# Mutating a minibinder against a bacterial HMA domain

The surface this minibinder covered on its target, a bacterial HMA domain-containing protein, ran along a beta strand, the helix beside it and a loop rich in arginine and lysine. It also reached part of the C-terminal tail.

Target sequence: MEKITVKIEGMMCGMCEAHINDVIRRIYPKAKKLVVSRKRNEAAFVSDEPVDEETLRKSIAETGYTFVSYASEPYEKKGLFG

Starting binder: LEEILRLADEGRFDEAIQKLNNAVEDAADMMPDNPNVKRAERLFEKLLRKWEDDDDEAVKRLIKIIIRLLMAA

Backbone model:
């Protein structure tokens, strides 16, 4: 599993966050723990499937918001070698 | 806010937490100095950690507490 963090600018209200959430779920319907935050300028989720930066960048750009950066790291639960 | 509680009761935390994030951030924009709103912001960060730990009971409890704080603001 990988934890994906995308930095996004241009989200001015809570509806923007729901919109990006919906976009990501359409691309990665199995995405887990997805949260989009306009105050932190980020969308974060966990995926069992490979996540492609270019796909996210293009899909987010179609919404009119600005893609700033992408980070991917291994996801481990803290209670069990996580 | 009623839909957030319904989603949480059904175990649909992804939807409930995203809607709750929206509500907390909207309240913070409107009332940045409100102590209930500031507490809601801190509790939401704790909620995200509990969610990453798969502590569903803590997540449900925190959702309800945060909603009460937002309604009291």
């Amino acid at each position: 599993m990988e934890k994906i963090t995308v930095k996004i600018e241009g989200m001015m209200c809570g509806m923007c966050e729901a919109h990006i959430n919906d976009v990501i779920r359409r691309i990665y319907p199995k995405a887990k723990k997805l949260v989009v935050s306009r105050k932190r300028n980020e969308a974060a989720f966990v995926s069992d499937e490979p996540v492609d930066e270019e796909t996210l960048r293009k899909s987010i750009a179609e919404t009119g918001y600005t893609f700033v950066s992408y980070a991917s790291e291994p996801y481990e639960k803290k209670g069990l070698f996580g | 806010l009623e839909e957030i509680l319904r989603l949480a009761d059904e175990g649909r935390f992804d939807e409930a937490i995203q809607k709750l994030n929206n509500a907390v951030e909207d309240a913070a924009d409107m009332m940045p100095d409100n102590p209930n709103v500031k507490r809601a912001e801190r509790l939401f960060e704790k909620l995200l950690r509990k969610w990453e730990d798969d502590d569903d009971e803590a997540v449900k409890r925190l959702i309800k507490i945060i909603i009460r704080l937002l309604m009291a603001a």

All structures and outcomes here were computed, so each verdict reflects a prediction rather than a measurement.

In the starting model, the binder's second helix lay along the target strand and presented E25, D26 and D29 to the basic loop around target R38 and K39. Binder W51, E52 and D54, at the end of the third helix and just beyond, sat near target K33 and the tail. Each trial was built on the best design so far, called the template, and compared with it.

## 1. Q18->R + D29->N

The takeaway for Q18->R + D29->N was weaker predicted binding. Binder Q18 had hydrogen-bonded to target N21 and the backbone of V36, while D29 had formed salt bridges with target R38 and K39. The variant could not be placed reliably. Both mutations made the binder more positive, probably a poor fit for this basic surface.

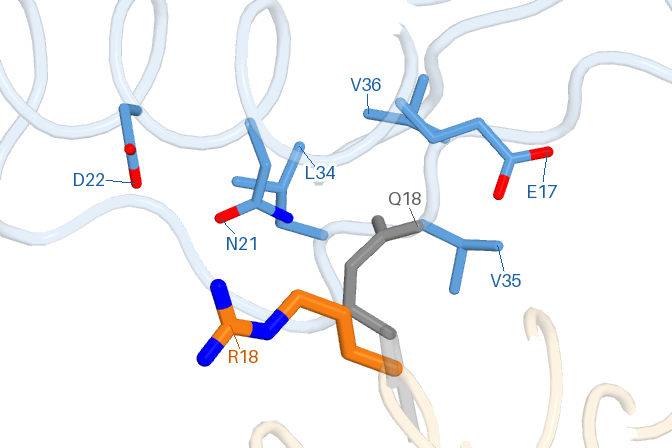
Q18->R near target N21 and V36, with the old side chain in gray, the new one in orange and target residues in blue. Throughout, dashed lines are the polar contacts of just the one model drawn; the text counts only contacts that most of the models share.

## 2. E25->L + E52->K

The effect of E25->L + E52->K was a large drop in predicted binding. Binder E25 had hydrogen-bonded to target S37 and the R38 backbone and paired with the R38 charge, while E52 had paired with target K3. No dependable pose emerged, but leucine cannot make those polar bonds, and lysine reversed the charge at position 52.

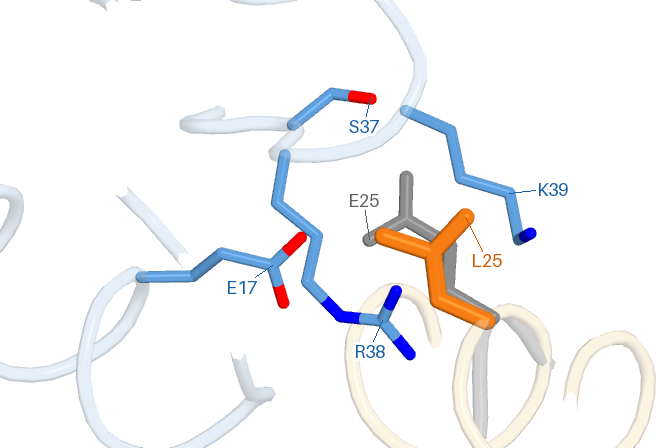
E25->L, laid onto the template's pose, beside target E17, S37, R38 and K39.

## 3. I17->M + E45->M

Following I17->M + E45->M, predicted binding was about unchanged, and the template stayed. Binder M17 rested against target V35, which isoleucine had only grazed, while position 45 remained at the fringe of target R40. The added nonpolar contact brought no evident benefit.

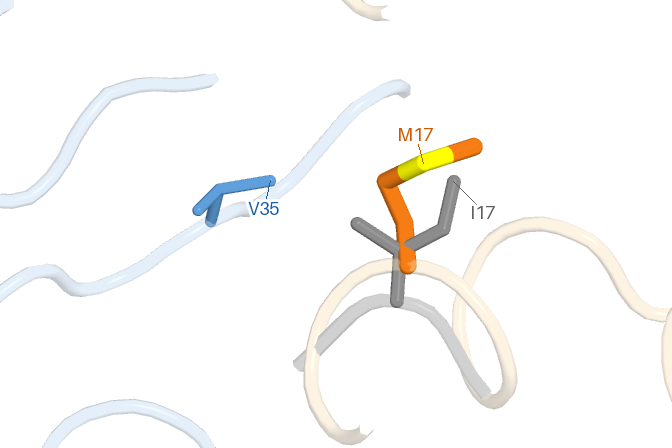
I17->M beside target V35.

## 4. E25->F + E45->N

Introducing E25->F + E45->N sharply lowered predicted affinity and left the binding geometry uncertain. Binder E45 had hardly reached target R40 and had tolerated methionine, so position 25 was the likelier cause. An aromatic ring offers bulk but cannot replace a carboxylate's bonds to target S37 and R38.

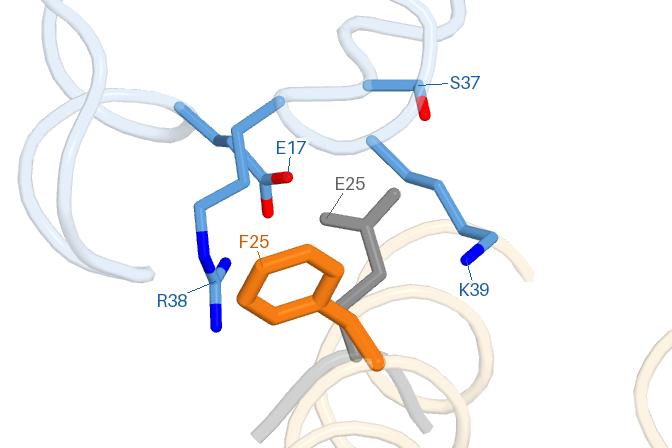
E25->F with target E17, S37, R38 and K39.

## 5. Q18->R + E25->R

For Q18->R + E25->R, the verdict was far weaker predicted binding, with no trustworthy pose. Binder E25 had sat near the like charge of target E17, which arginine might have relieved. However, arginine would also have faced target R38 and K39, while replacing Q18 put the hydrogen bond to the target strand at risk.

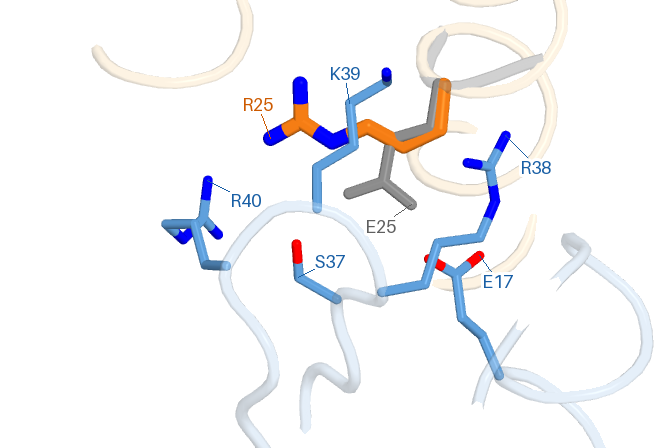
E25->R, superimposed on the template's pose, among target E17, R38, K39 and R40.

## 6. D29->E + D53->E

With D29->E + D53->E, modelled binding was comparable to the template's, and neither mutation was kept. Binder E29 held the salt bridge to target R38 but gave up K39, which paired with binder E41 instead. Position 53 lost only a glancing contact with target K78, so the charge pairing was mostly just rearranged.

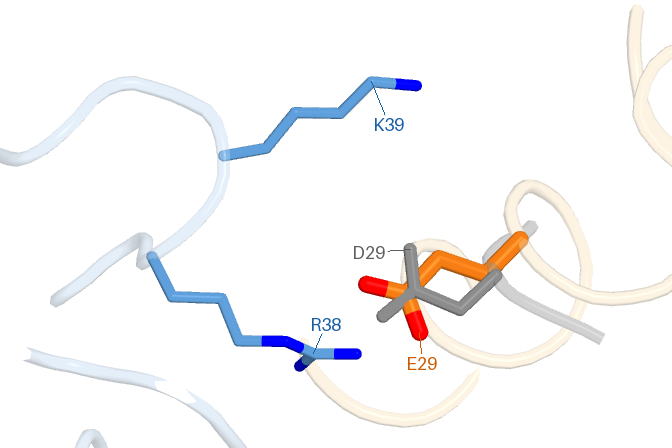
D29->E beside target R38 and K39.

## 7. E25->R + D26->A

Following E25->R + D26->A, the complex showed severely impaired predicted binding and no reliable arrangement. Both binder acids had formed salt bridges with target R38. Reversing one and removing the other probably turned an attractive patch into a repulsive one.

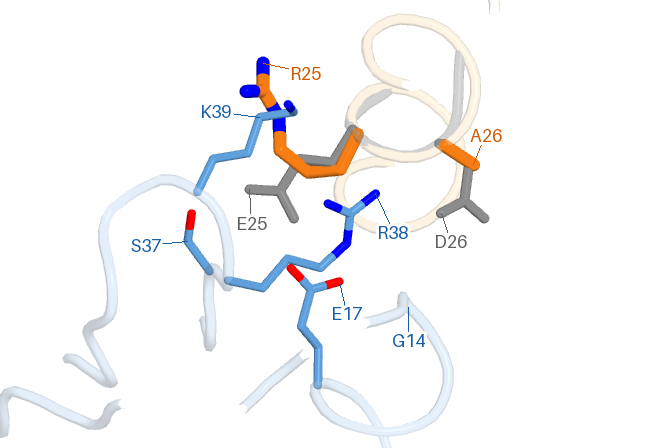
E25->R + D26->A, overlaid on the template's pose, near target G14, E17, R38 and K39.

## 8. N21->L + N22->T

Introducing N21->L + N22->T into the binder raised its predicted affinity, and this variant became the template. Binder N21 had touched target V35 and hydrogen-bonded to the V36 backbone, whereas leucine leaned on target S37, against which binder E25 no longer packed.

Binder N22 had only brushed target G14 and E17. Threonine settled against G14 and hydrogen-bonded to E17, plausibly because a glycine leaves room for a branched side chain to approach the helix. Since the mutations came together, neither could take sole credit.

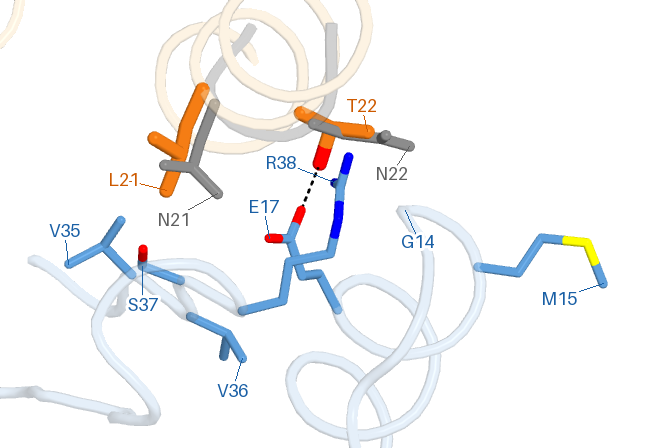
N21->L + N22->T with target G14, E17, V35, V36 and S37.

## 9. L21->Y + E25->Q

The takeaway for L21->Y + E25->Q was that predicted binding deteriorated. Binder Y21 contacted target V35 and hydrogen-bonded to S37. Q25 hydrogen-bonded to target E17 but lost glutamate's bonds to S37 and R38. Farther away, the links from binder E52 to the target's Y75 and from D54 to its K77 lost a backbone hydrogen bond and a salt bridge, respectively. The new contacts apparently did not make up for these losses.

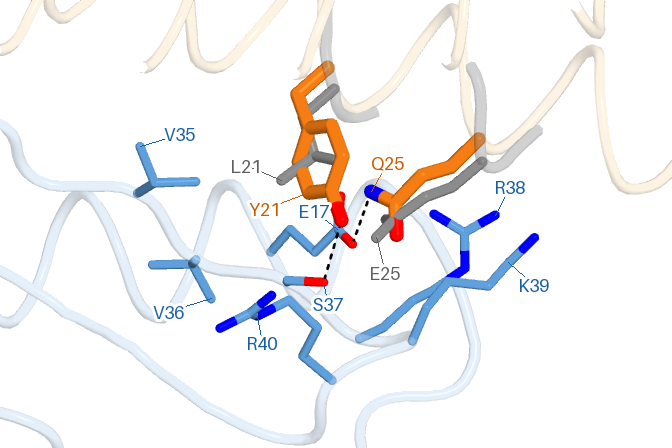
L21->Y + E25->Q with target E17, V35, S37 and R38.

## 10. E25->P + W51->M

The effect of E25->P + W51->M was greatly reduced predicted binding, without a credible pose. Proline removed the carboxylate facing target R38 and may have distorted the binder's second helix. Binder W51 had lain against target K33, and methionine offered a smaller surface for that contact.

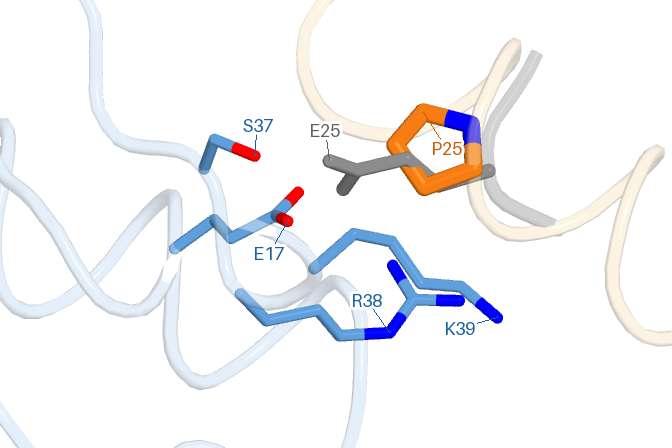
E25->P, laid onto the template's pose, near target S37, R38 and K39.

## 11. Q18->K + D54->N

Following Q18->K + D54->N, modelled binding was far weaker. Binder K18 made no lasting contact where glutamine had bridged target N21 and V36. N54 hydrogen-bonded to target K33 in place of the salt bridges to K33 and K77.

Although binder A28 now touched target K39, T22 lost its hold on target G14 and E17, and E25 lost a backbone hydrogen bond to R38. This suggested that the second helix had shifted.

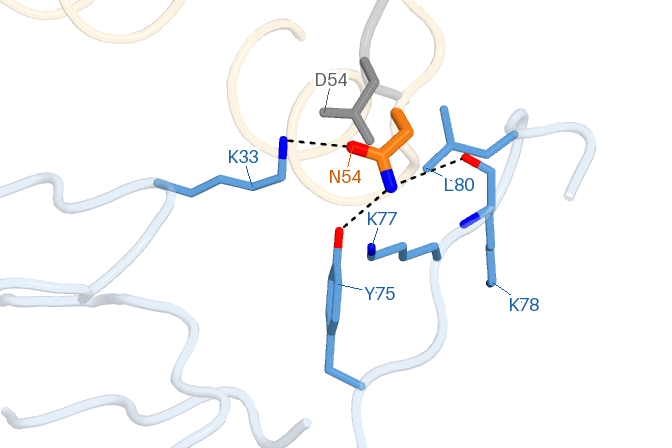
D54->N with target K33, Y75, K77, K78 and L80.

## 12. E45->L + D54->S

Introducing E45->L + D54->S kept predicted affinity about the same, so the template stood. In that template, binder E45 paired with target R40, and D54 with target K33 and K77. Neither replacement held a steady contact, and binder E25 lost its backbone hydrogen bond to target R38. These outlying salt bridges seemed dispensable here.

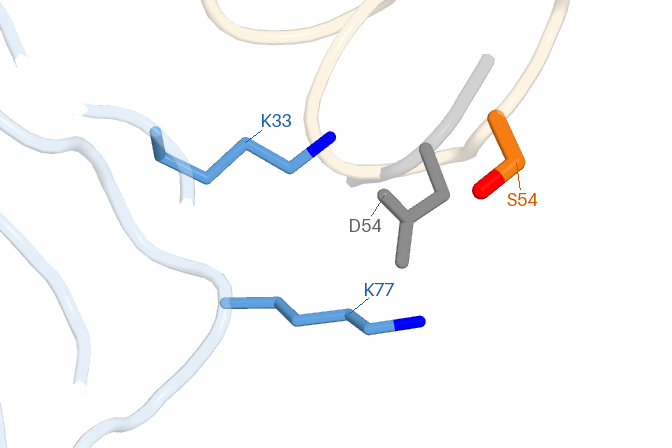
D54->S near target K33 and K77.

## 13. E25->P + D29->Y

For E25->P + D29->Y, the result was a steep fall in predicted binding, with no settled placement. Binder E25 had paired with target R38, and D29 with R38 and K39. Losing both acids probably undermined the grip on that loop, and proline may also have strained the helix.

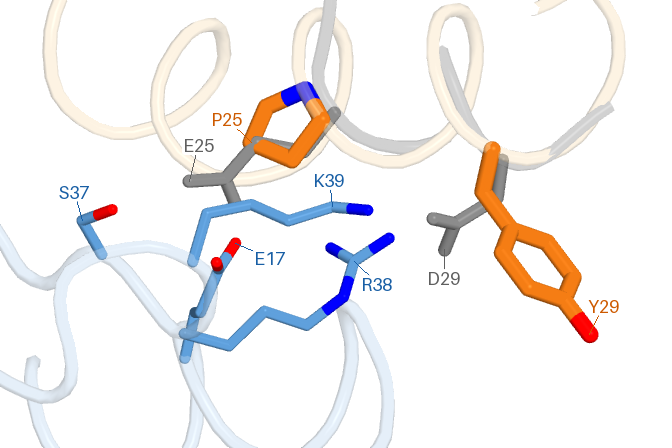
E25->P + D29->Y, superimposed on the template's pose, beside target S37, R38 and K39.

## 14. E45->D + D54->T

With E45->D + D54->T, predicted binding was reduced relative to the template. Binder D45 kept the salt bridge to target R40, but T54 lost touch with K33 and K77, and binder E52 lost its backbone hydrogen bond to target Y75. Serine at 54 had shed the same salt bridges without penalty, so the contacts did not clearly explain this result.

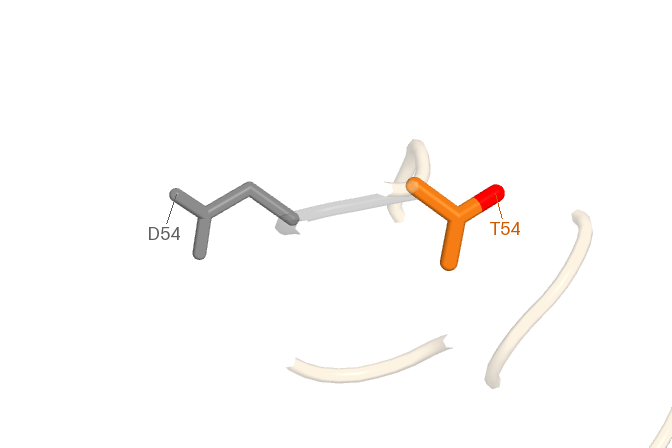
D54->T, with the old binder laid onto the new pose and no target residue close enough to draw.

## 15. Q18->R + D54->V

Following Q18->R + D54->V, predicted binding was badly impaired, and the pose was uncertain. Valine could not pair with target K33 or K77, though neither had the tolerated serine. Suspicion therefore fell more on binder position 18, where arginine may not have fitted between target N21 and V36.

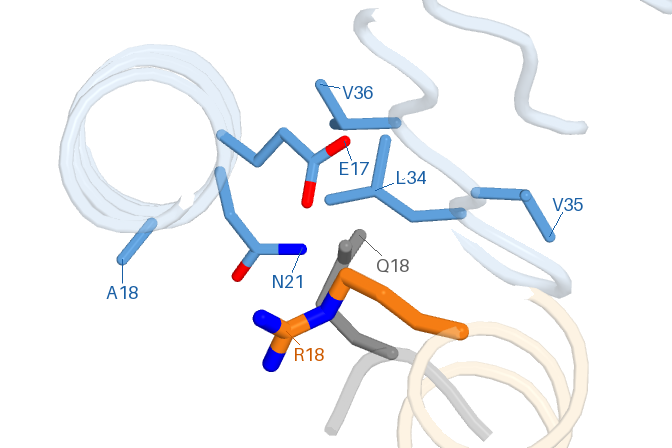
Q18->R with target E17, N21, V35 and V36.

## 16. L21->I + E25->K

Introducing L21->I + E25->K greatly lowered predicted affinity and gave no dependable complex. Isoleucine kept the binder nonpolar where it had met target S37, albeit with different branching. Lysine was the more drastic change, putting a positive charge where glutamate had engaged target R38.

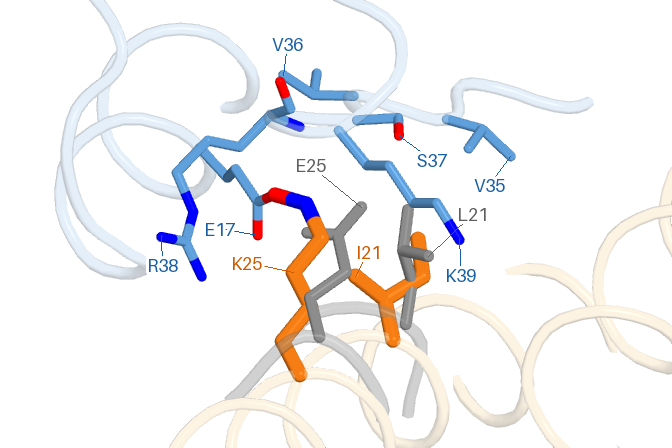
L21->I + E25->K among target E17, V35, S37, R38 and K39.

## 17. E25->K + E45->A

The takeaway for E25->K + E45->A was much poorer predicted binding, again without a reliable pose. The mutations removed the binder's acids facing target R38 and R40 from these positions. Because the R40 bridge had been expendable in trial 12, the charge reversal at 25 was the more plausible cause.

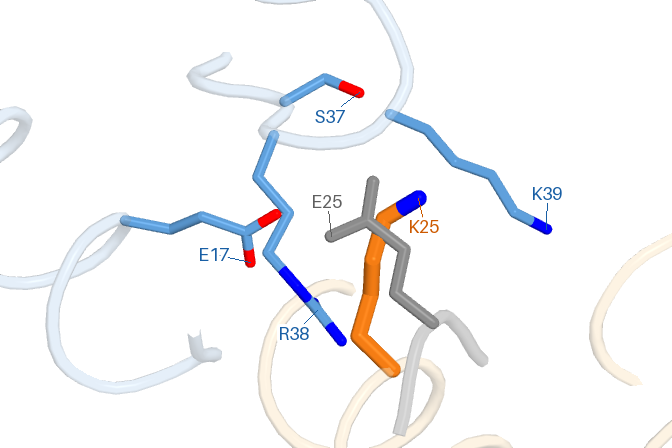
E25->K with target E17, S37, R38 and K39.

## 18. D29->E + L47->A

The effect of D29->E + L47->A was a large improvement in predicted binding, and both mutations were kept. As in trial 6, binder E29 paired with target R38 while binder E41 took over K39. Binder L21 gained contact with target F81, and E25 again nestled against S37. The backbone hydrogen bonds from binder E25 to target R38 and from E52 to Y75 were lost, as was the bridge from binder D54 to target K77.

Binder position 47 had no consistent target contact before or after. Alanine may have let the helices settle differently, since D29->E had brought no gain earlier. That trial had a different template and partner mutation, however, so the cause remained open.

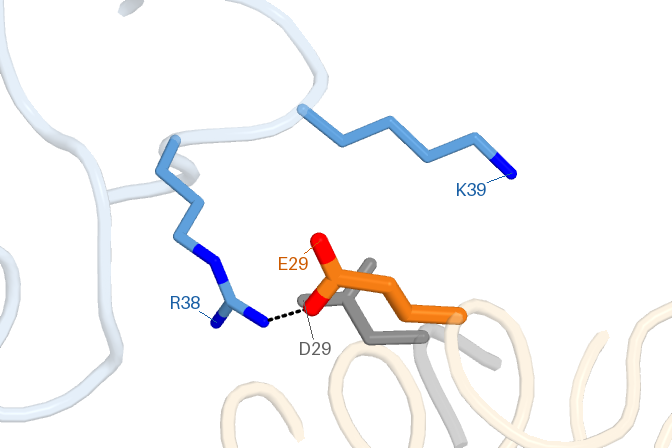
D29->E beside target R38 and K39.

## What this target wants from a binder

The best design carried N21->L + N22->T + D29->E + L47->A and was predicted to bind far better than the start, with a confidently modelled interface.

Final binder: LEEILRLADEGRFDEAIQKLLTAVEDAAEMMPDNPNVKRAERLFEKALRKWEDDDDEAVKRLIKIIIRLLMAA

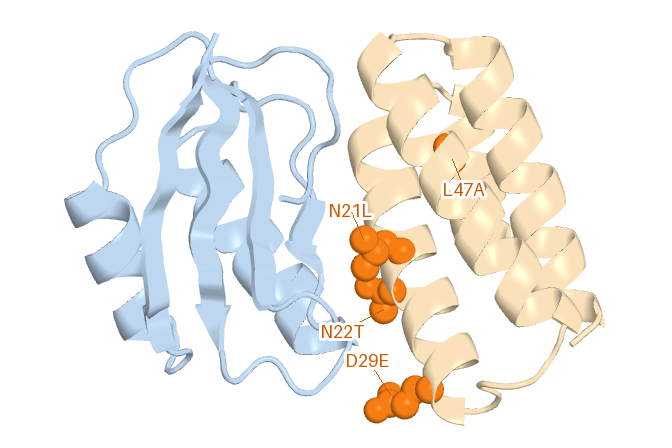
The final complex, with the target in pale blue, the binder in pale orange and side chains that differ from the start as orange spheres.

Above all, the predictions favored an acidic helix face against the target's basic loop. Binder E25 engaged target S37 and R38, supported by D26 and E29, while binder E41 met target K39. They also favored glutamine at binder position 18, hydrogen-bonding to target N21 and the V36 backbone. Every variant that replaced E25 or Q18 fared worse, although neither was mutated alone.

Between those anchors, the favored binder pair was leucine at 21, against target S37 and F81, and threonine at 22, against target G14 and E17. Binder L48, W51 and E52 covered the target's tail, and a small residue at 47 was favored together with E29. Binder positions 45 and 54 could give up their salt bridges, though not every combination was tolerated.

The predictions argued against positive charges at binder positions 18 and 25, and against nonpolar residues or proline at 25. Even the variant with glutamine there lost ground, which suggested that this part of the target wants the negative charge itself.